# Mutations in a minibinder against a PAS domain-containing protein

The target is a PAS domain-containing protein from Acetobacteraceae.

Target sequence: MTDEADAAPAVRRPWDLHPALTEERLAICARLLARGRADALAMADPWAGDDAWSIGCRAYSFSRNRLRRAAEAGRYSWLGVLDETHHFVFLIEGVPVRFYRGDAAEPTKRTLRRQESEAQQLALALGDADRAEGLMFRLAVETDETGEVTRVVFLALRGEEGQVECFWPVPALADEPAPKGRRNSAPAMQLPLSAAAKAPPRLRPAPPKALADRLPPA

Starting minibinder: SGLSLEERIRRALARVRRVAELVEADPNKYSDEIERQMLSAIEDLGDDEEVEQAKANIRFFISFYSSSGTKEDDRDKIQILKFIAGALEALLEQ

Computed backbone of the complex, before any changes:
């Protein structure tokens, strides 16, 4: 019985998991994520004070916000947002999906965590609680050393160990590139807080005189 | 709730500092505790207008932390946590 082990994922295509997960819809979501990241990288201005963390915050924020804004504007009738209070969970025709930046072959523990609302929504979308048990859908955004997107992979993962049930690279996207060079839109040295919350910035850290005897920031 | 705003800020600050230690030690190993501590910091802060920006920053951290899987992003998480702690410290000076 040595030949019965099969390493290939059980499901080859996302729409075999649910008909709403079409190639076209997944490609649109991947393009929105990639455009957000590309725009953030194009804005980077080390001369104006950008560093790795300010650029990273904006890259995440812009990717998430492109999905959120497209959903809020009703640009695609099938695109929605389930929850953004803790995890950002978007919907493809009611099917919950999250994204993460990282290696599609090695999902992190962080992305294998499901919120209760995500799990309940998936059970509703599948119409079968047994099928939904432990199941989660992710778009893995892979990047090169410059932080630019190299591919986006749809994943169906199951359980705490993230058993791969579907591994489907989204077909290459013809993107209209934002200019890669600098623009006069250099960001402030502040955290880009509008992406983190619904509330506008109210307080900015000032160099505190009395707090200088605490743990230094750098 | 019987705690003053100042006491609630101090409790939240302690949690943010704890999370910074956990992320620095291993950004992946303590992910459940990291998210729980940051959610608890939001609860500690309550609903006063003065802390709404700090809560927004903490929510951004949770969202970004849960959506990242690279060492580069994890360095960004430490800087975000230092920023959040500094903002809470500044509130205590008022």
């Amino acid at each position: 019985m040595t030949d019965e082990a099969d390493a290939a994922p059980a499901v080859r295509r996302p729409w075999d998991l649910h008909p709403a997960l079409t190639e076209e819809r997944l490609a649109i979501c991947a393009r929105l994520l990639a455009r957000g990241r590309a725009d953030a990288l194009a804005m980077a201005d080390p001369w104006a004070g950008d560093d790795a963390w300010s650029i990273g915050c904006r890259a995440y924020s812009f990717s998430r916000n492109r999905l959120r804004r497209a959903a809020e504007a009703g640009r695609y009738s099938w695109l929605g947002v389930l929850d953004e209070t803790h995890h950002f969970v978007f919907l493809i025709e009611g099917v919950p999906v999250r994204f993460y930046r990282g290696d599609a072959a090695e999902p992190t523990k962080r992305t294998l965590r499901r919120q209760e609302s995500e799990a309940q929504q998936l059970a509703l979308a599948l119409g079968d609680a047994d099928r939904a048990e432990g199941l989660m859908f992710r778009l893995a955004v892979e990047t090169d050393e410059t932080g630019e997107v190299t591919r986006v992979v749809f994943l169906a993962l199951r359980g705490e160990e993230g058993q791969v049930e579907c591994f489907w690279p989204v077909p290459a996207l013809a993107d209209e590139p934002a200019p890669k060079g600098r623009r006069n839109s250099a960001p402030a040295m502040q955290l880009p807080l509008s992406a983190a919350a619904k509330a506008p910035p109210r307080l900015r850290p000032a160099p505190p005189k009395a707090l200088a005897d605490r743990l230094p920031p750098a | 709730s019987g705690l003053s705003l100042e006491e609630r800020i101090r409790r939240a600050l302690a949690r943010v500092r704890r999370v910074a230690e956990l992320v620095e030690a291993d950004p992946n190993k303590y992910s459940d505790e990291i998210e729980r501590q940051m959610l608890s910091a939001i609860e500690d802060l309550g609903d006063d207008e003065e802390v709404e920006q700090a809560k927004a920053n903490i929510r951004f951290f949770i969202s970004f932390y849960s959506s990242s899987g690279t060492k580069e992003d994890d360095r960004d998480k430490i800087q975000i946590l230092k920023f959040i702690a500094g903002a809470l410290e500044a509130l205590l000076e008022q």

All structures and binding changes here come from a computational model that evaluates predicted interfaces, and none has been measured.

## p.Glu35Leu

Glu35, in the binder's second helix, hydrogen-bonds to target His87 and rests against target Arg113, forming a salt bridge. With leucine, predicted binding is far weaker. No reliable complex emerges, probably because a hydrocarbon side chain can replace neither polar interaction.

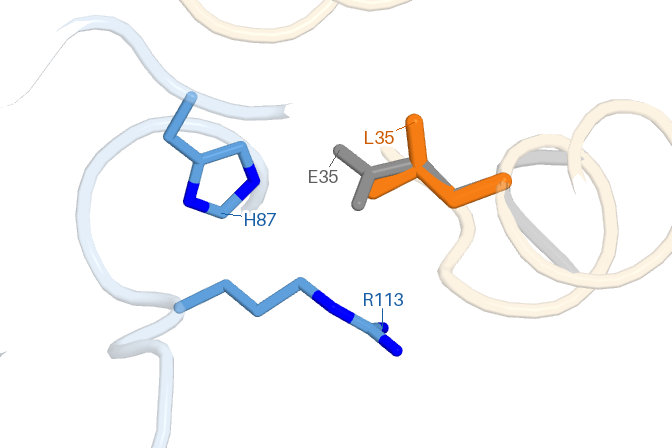
Close-up of p.Glu35Leu with target His87 and Arg113, showing the old side chain in gray, the new in orange and target residues in blue. Only one of the repeated predictions is pictured each time, with dashes for its possible hydrogen bonds; the text follows the consensus of the predictions, so the two can differ.

## p.Asn28Asp

The binder's loop residue Asn28 hydrogen-bonds to target Arg110. Aspartate is computed to be favorable, and this mutant becomes the working design. In a shifted pose, Asp28 forms a salt bridge with Arg110, lies along target residues 108–110 and hydrogen-bonds to the backbone of Lys109 and Arg110. Adding negative charge at nearly constant size appears to suit this basic loop.

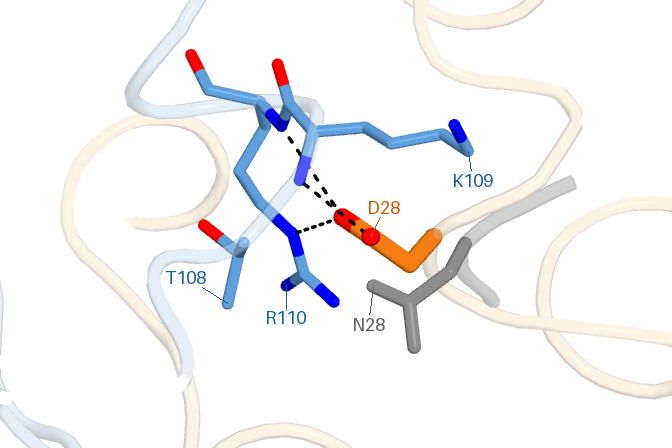
p.Asn28Asp beside target Thr108, Lys109 and Arg110.

## p.Asp28Val + p.Asp32Asn

Asp28 grips the target's Arg110 loop, while Asp32, in the second helix, pairs with target Arg113. Predicted affinity is much lower, and the working design stands. The binder's placement becomes uncertain. Removing two salt bridges is the likely cause, though their shares cannot be separated.

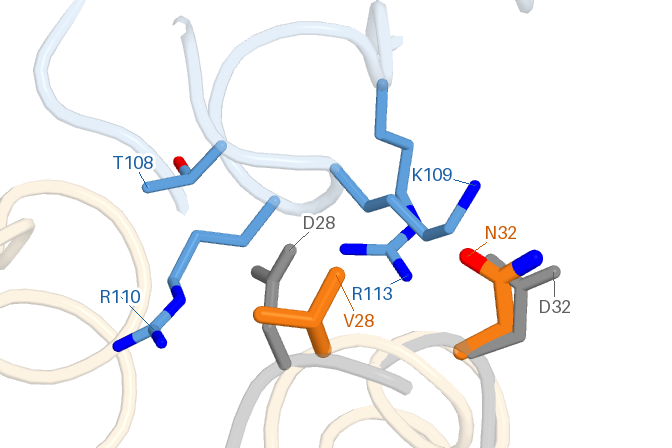
p.Asp28Val + p.Asp32Asn with target Thr108, Lys109, Arg110 and Arg113.

## p.Ser63Lys + p.Ser66Arg

Both serines lie in the binder's third helix. Ser63 hydrogen-bonds to target Tyr60 and Arg64; Ser66 touches target His87 and bonds through its backbone to target Arg98. The pair is computed to be strongly unfavorable. No dependable pose is found, plausibly because long, positive side chains crowd a close-fitting surface already bearing arginines.

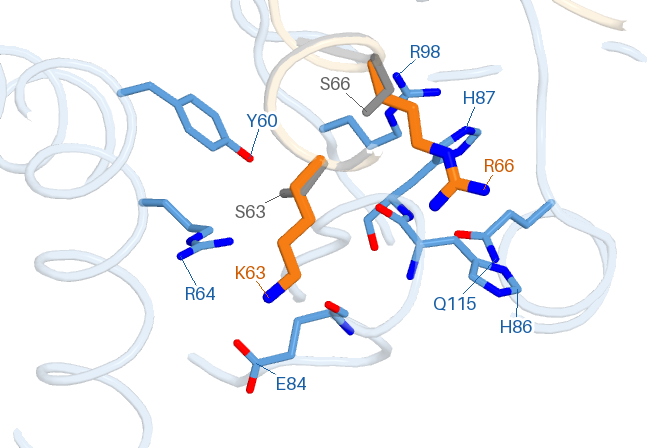
p.Ser63Lys + p.Ser66Arg among target Tyr60, Arg64, His87 and Arg98.

## p.Ser68Thr + p.Thr70Asp

In the loop after the third helix, the binder's Ser68 bonds through its backbone to target Arg110, and Thr70 touches and hydrogen-bonds to target Arg101. Predicted binding is much weaker. Thr68 keeps its bond, but Asp70 only grazes Arg101, and the shifted binder loses Asp28's bonds to the target backbone. An acid near an arginine does not guarantee a salt bridge, although either mutation could be responsible.

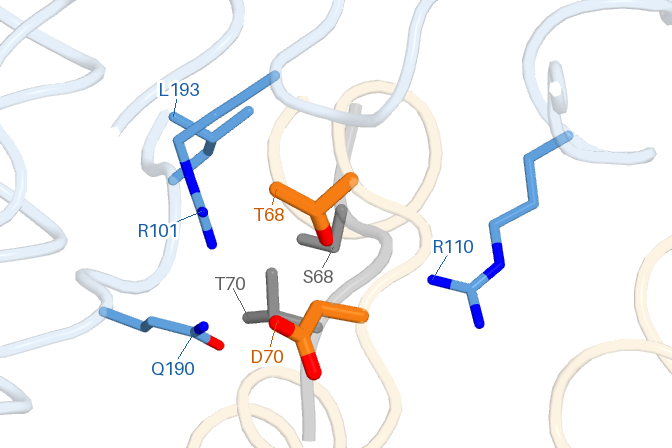
p.Ser68Thr + p.Thr70Asp with target Arg101 and Arg110.

## p.Gly69Glu + p.Thr70Glu

The binder's Gly69 shares a backbone-to-backbone hydrogen bond with target Arg101, which Thr70 also holds. With two glutamates, predicted affinity is far lower. No convincing complex forms. The loop may need glycine's flexibility or threonine's compact hydroxyl more than extra charge.

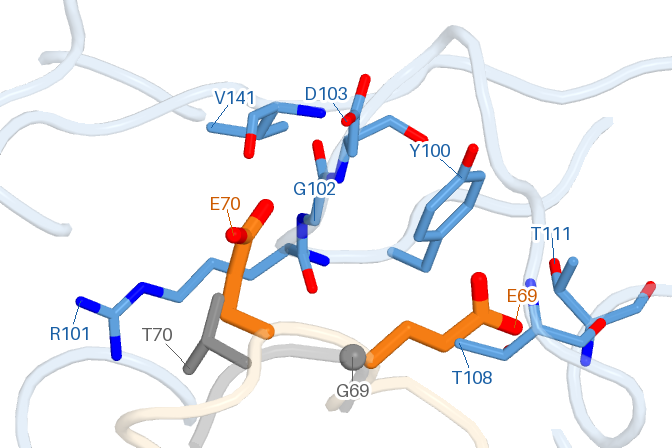
p.Gly69Glu + p.Thr70Glu near target Tyr100, Arg101 and Gly102.

## p.Ser63Pro

The binder's Ser63 rests on target Tyr60 and hydrogen-bonds to both it and target Arg64. Proline is computed to be highly unfavorable. The pose is unresolved; proline lacks the hydroxyl and backbone NH, and may also distort the helix.

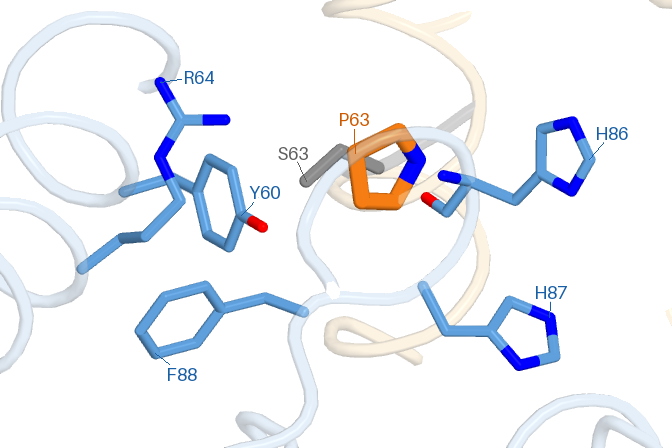
p.Ser63Pro with target Tyr60, Arg64 and His86.

## p.Asp32Ala + p.Glu72Phe

Asp32 forms a salt bridge with target Arg113, whereas Glu72, in the binder's fourth helix, only brushes target Arg101. Predicted binding is far weaker, with no trustworthy pose. Losing the salt bridge is a plausible reason, as in the earlier Asp32 mutant, but neither tests that position alone.

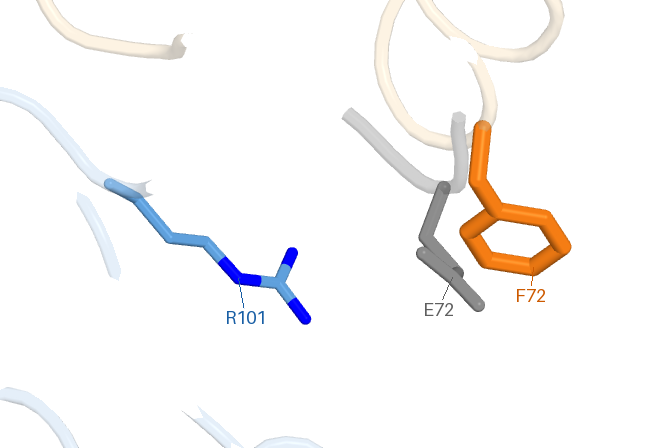
The p.Glu72Phe site beside target Arg101.

## p.Ser68Leu

The binder's Ser68 contacts target Arg110 through a backbone hydrogen bond. Leucine gives a much lower predicted affinity. It makes only glancing contacts, and the binder shifts, losing that bond, Thr70's hold on target Arg101 and Asp28's bond to the Arg110 backbone. This position seems to accommodate serine better than anything larger.

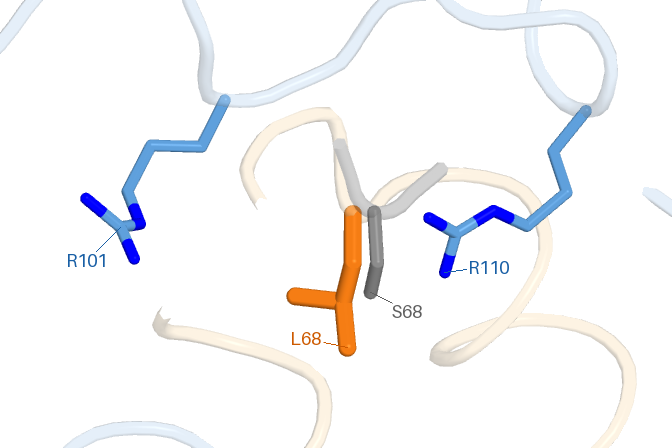
p.Ser68Leu with target Arg101 and Arg110.

## p.Ser31Thr + p.Tyr65Ala

Ser31 in the binder's second helix and Tyr65 in its third both lie against target Arg110. The combination is computed to be very unfavorable. No stable placement is predicted. Alanine removes an aromatic surface that may support the arginine, though threonine's extra methyl could also interfere.

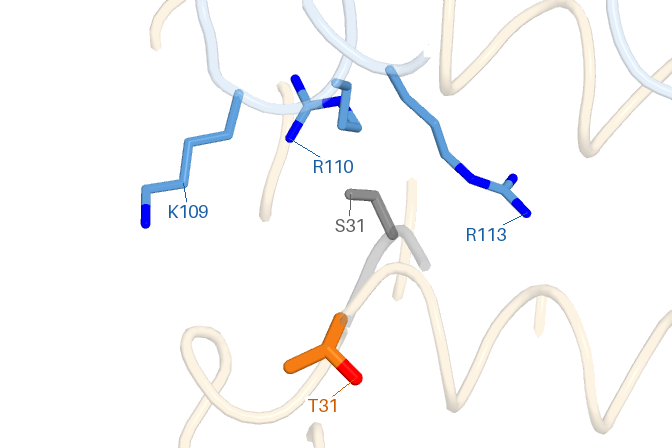
The p.Ser31Thr site with target Lys109, Arg110 and Arg113.

## p.Gly2Asn + p.Lys77Leu

Neither Gly2, near the binder's N terminus, nor Lys77, in its fourth helix, consistently touches the target. Predicted binding is stronger, and both mutations enter the working design. Asn2 makes no steady contact, and Leu77 only skims target Arg110. Elsewhere, Ser68 now bonds to Arg110 through its side chain instead of its backbone, and Glu35 and Ser67 gain packing on target His87 and Phe99, respectively. Removing a positive charge near Arg110 may help, but neither mutation is tested alone.

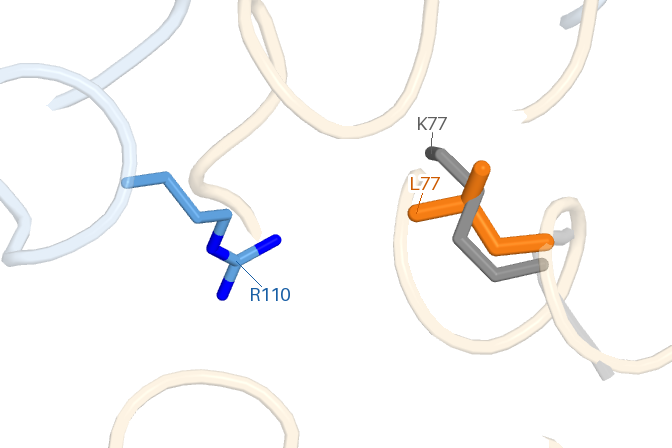
The p.Lys77Leu site beside target Arg110.

## p.Gly69Lys

The binder's Gly69 meets target Arg101 backbone to backbone. With lysine, predicted affinity is far lower. Lys69 keeps that bond and adds contacts with target Tyr100, Gly102, Asp103, Glu106 and Thr108. However, the pose shifts and Asp28 loses both bonds to the target backbone, suggesting that making room for a side chain here costs more than it gains.

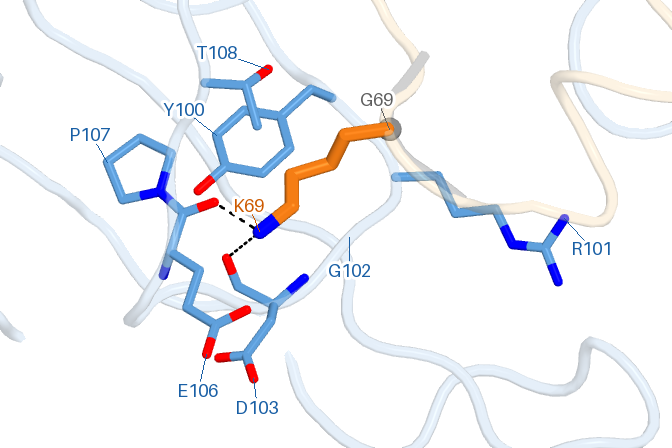
p.Gly69Lys among target Tyr100, Arg101, Gly102, Asp103, Glu106 and Thr108.

## p.Tyr65Trp

The binder's Tyr65 lies against target Arg110. With tryptophan, predicted binding is essentially unchanged, and the working design keeps tyrosine. Trp65 preserves the contact, so either ring appears to serve. Asp28 loses contact with target Thr108 and Lys109 but retains its bonds to Arg110.

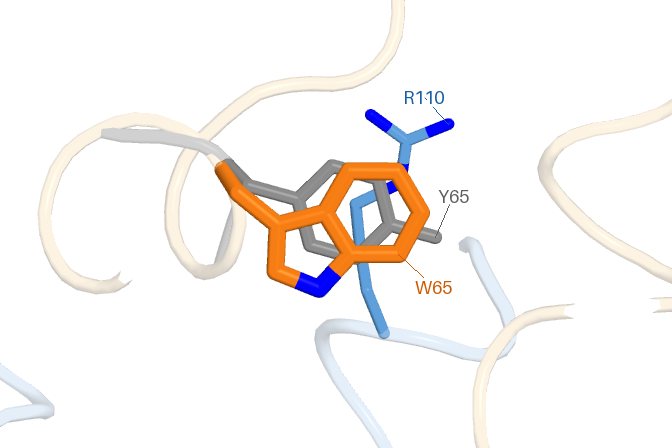
p.Tyr65Trp beside target Arg110.

## p.Arg59Leu + p.Ser67Ile

In the binder's third helix, Arg59 lightly touches target Thr85 and His86. Ser67 rests on target Tyr60 and Phe99 and hydrogen-bonds to the backbone of Phe99 and Arg101. The pair is computed to be strongly unfavorable. Leu59 only skims Thr85, while Ile67 gains packing on target Tyr100 but loses the Phe99 bond. The binder shifts, and Ser63 and Thr70 also lose hydrogen bonds. Bulk replacing a hydroxyl is a likely, though unisolated, cause.

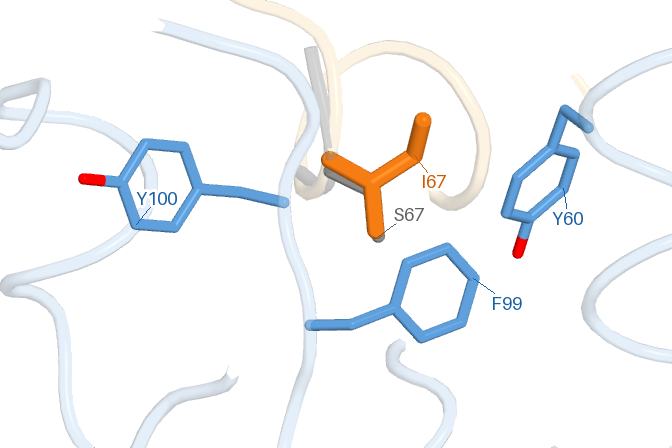
The p.Ser67Ile site with target Tyr60, Phe99 and Tyr100.

## p.Asp28Pro

The binder's Asp28 holds the backbone of target Lys109 and Arg110 and pairs with Arg110's charge. Proline makes predicted binding much weaker. The pose shifts and Pro28 has no lasting target contact, supporting the view that the carboxylate anchors this loop.

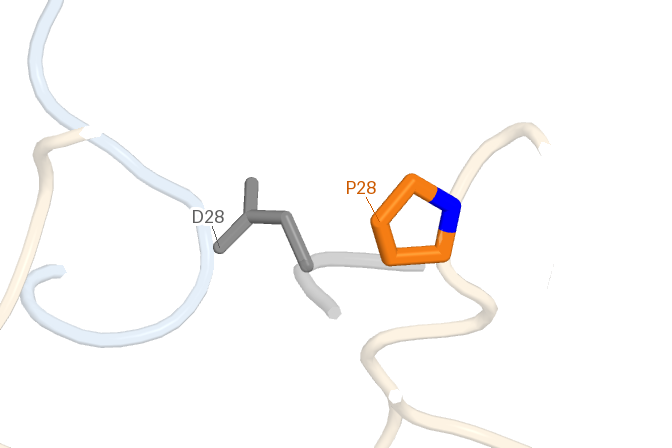
Close-up of p.Asp28Pro in the binder.

## p.Ser68Asp + p.Ile80Val

The binder's Ser68 hydrogen-bonds to target Arg110, and Ile80, in the fourth helix, touches target Trp53 and Cys57. Predicted affinity is far lower. Asp68 gains a salt bridge with Arg110, but Asp28 loses its bonds to the target backbone, and Val80 no longer reaches Cys57. Either disruption might outweigh the new charge pair.

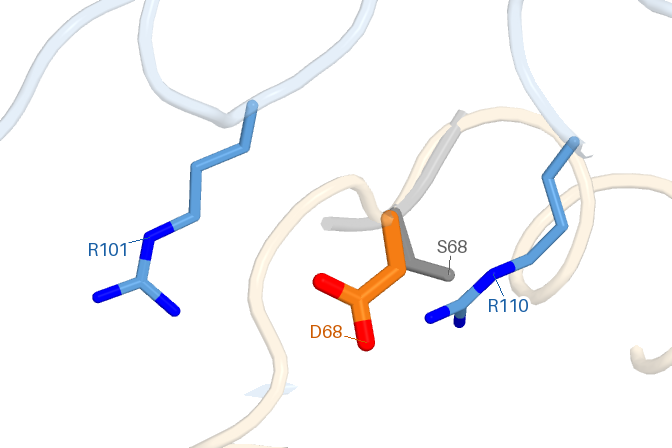
The p.Ser68Asp site with target Arg101 and Arg110.

## The resulting design

The best design carries p.Gly2Asn + p.Asn28Asp + p.Lys77Leu. Its interface is confidently modelled, and its predicted binding is far stronger than that of the starting binder.

Final sequence: SNLSLEERIRRALARVRRVAELVEADPDKYSDEIERQMLSAIEDLGDDEEVEQAKANIRFFISFYSSSGTKEDDRDLIQILKFIAGALEALLEQ

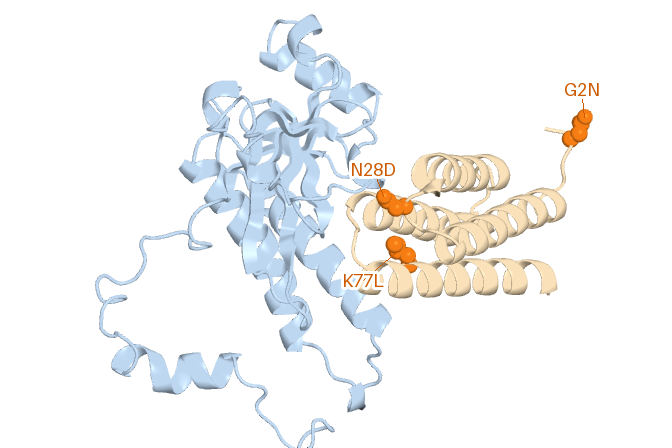
The final complex, with the target in pale blue, the binder in pale orange and side chains that differ from the start as orange spheres.

## What the target wants

The predictions favor well-placed acids facing the target's arginines: binder Asp28 and Asp74 at Arg110, Asp32 and Glu35 at Arg113, and Asp73 at Arg101. Single mutations support Asp28 and Glu35 most directly. Asp28's bond to the Arg110 backbone disappears in several mutants with much weaker predicted binding, so it appears worth protecting.

At the center, the predictions favor small binder residues: serine at 63, 66, 67 and 68, glycine at 69 and threonine at 70. Position 65 accepts tyrosine or tryptophan, and leucine at 77 is favored in combination with Asn2. Binder Phe60, Phe64, Ile80 and Phe83 cover the target helix bearing Trp53, Cys57 and Tyr60, while Leu39 and Ile62 meet target His86, though these hydrophobic contacts are largely untested.

The predictions disfavor neutralizing the anchoring acids, placing proline at 28 or 63, and enlarging the central residues, even when the larger side chain gains contacts of its own.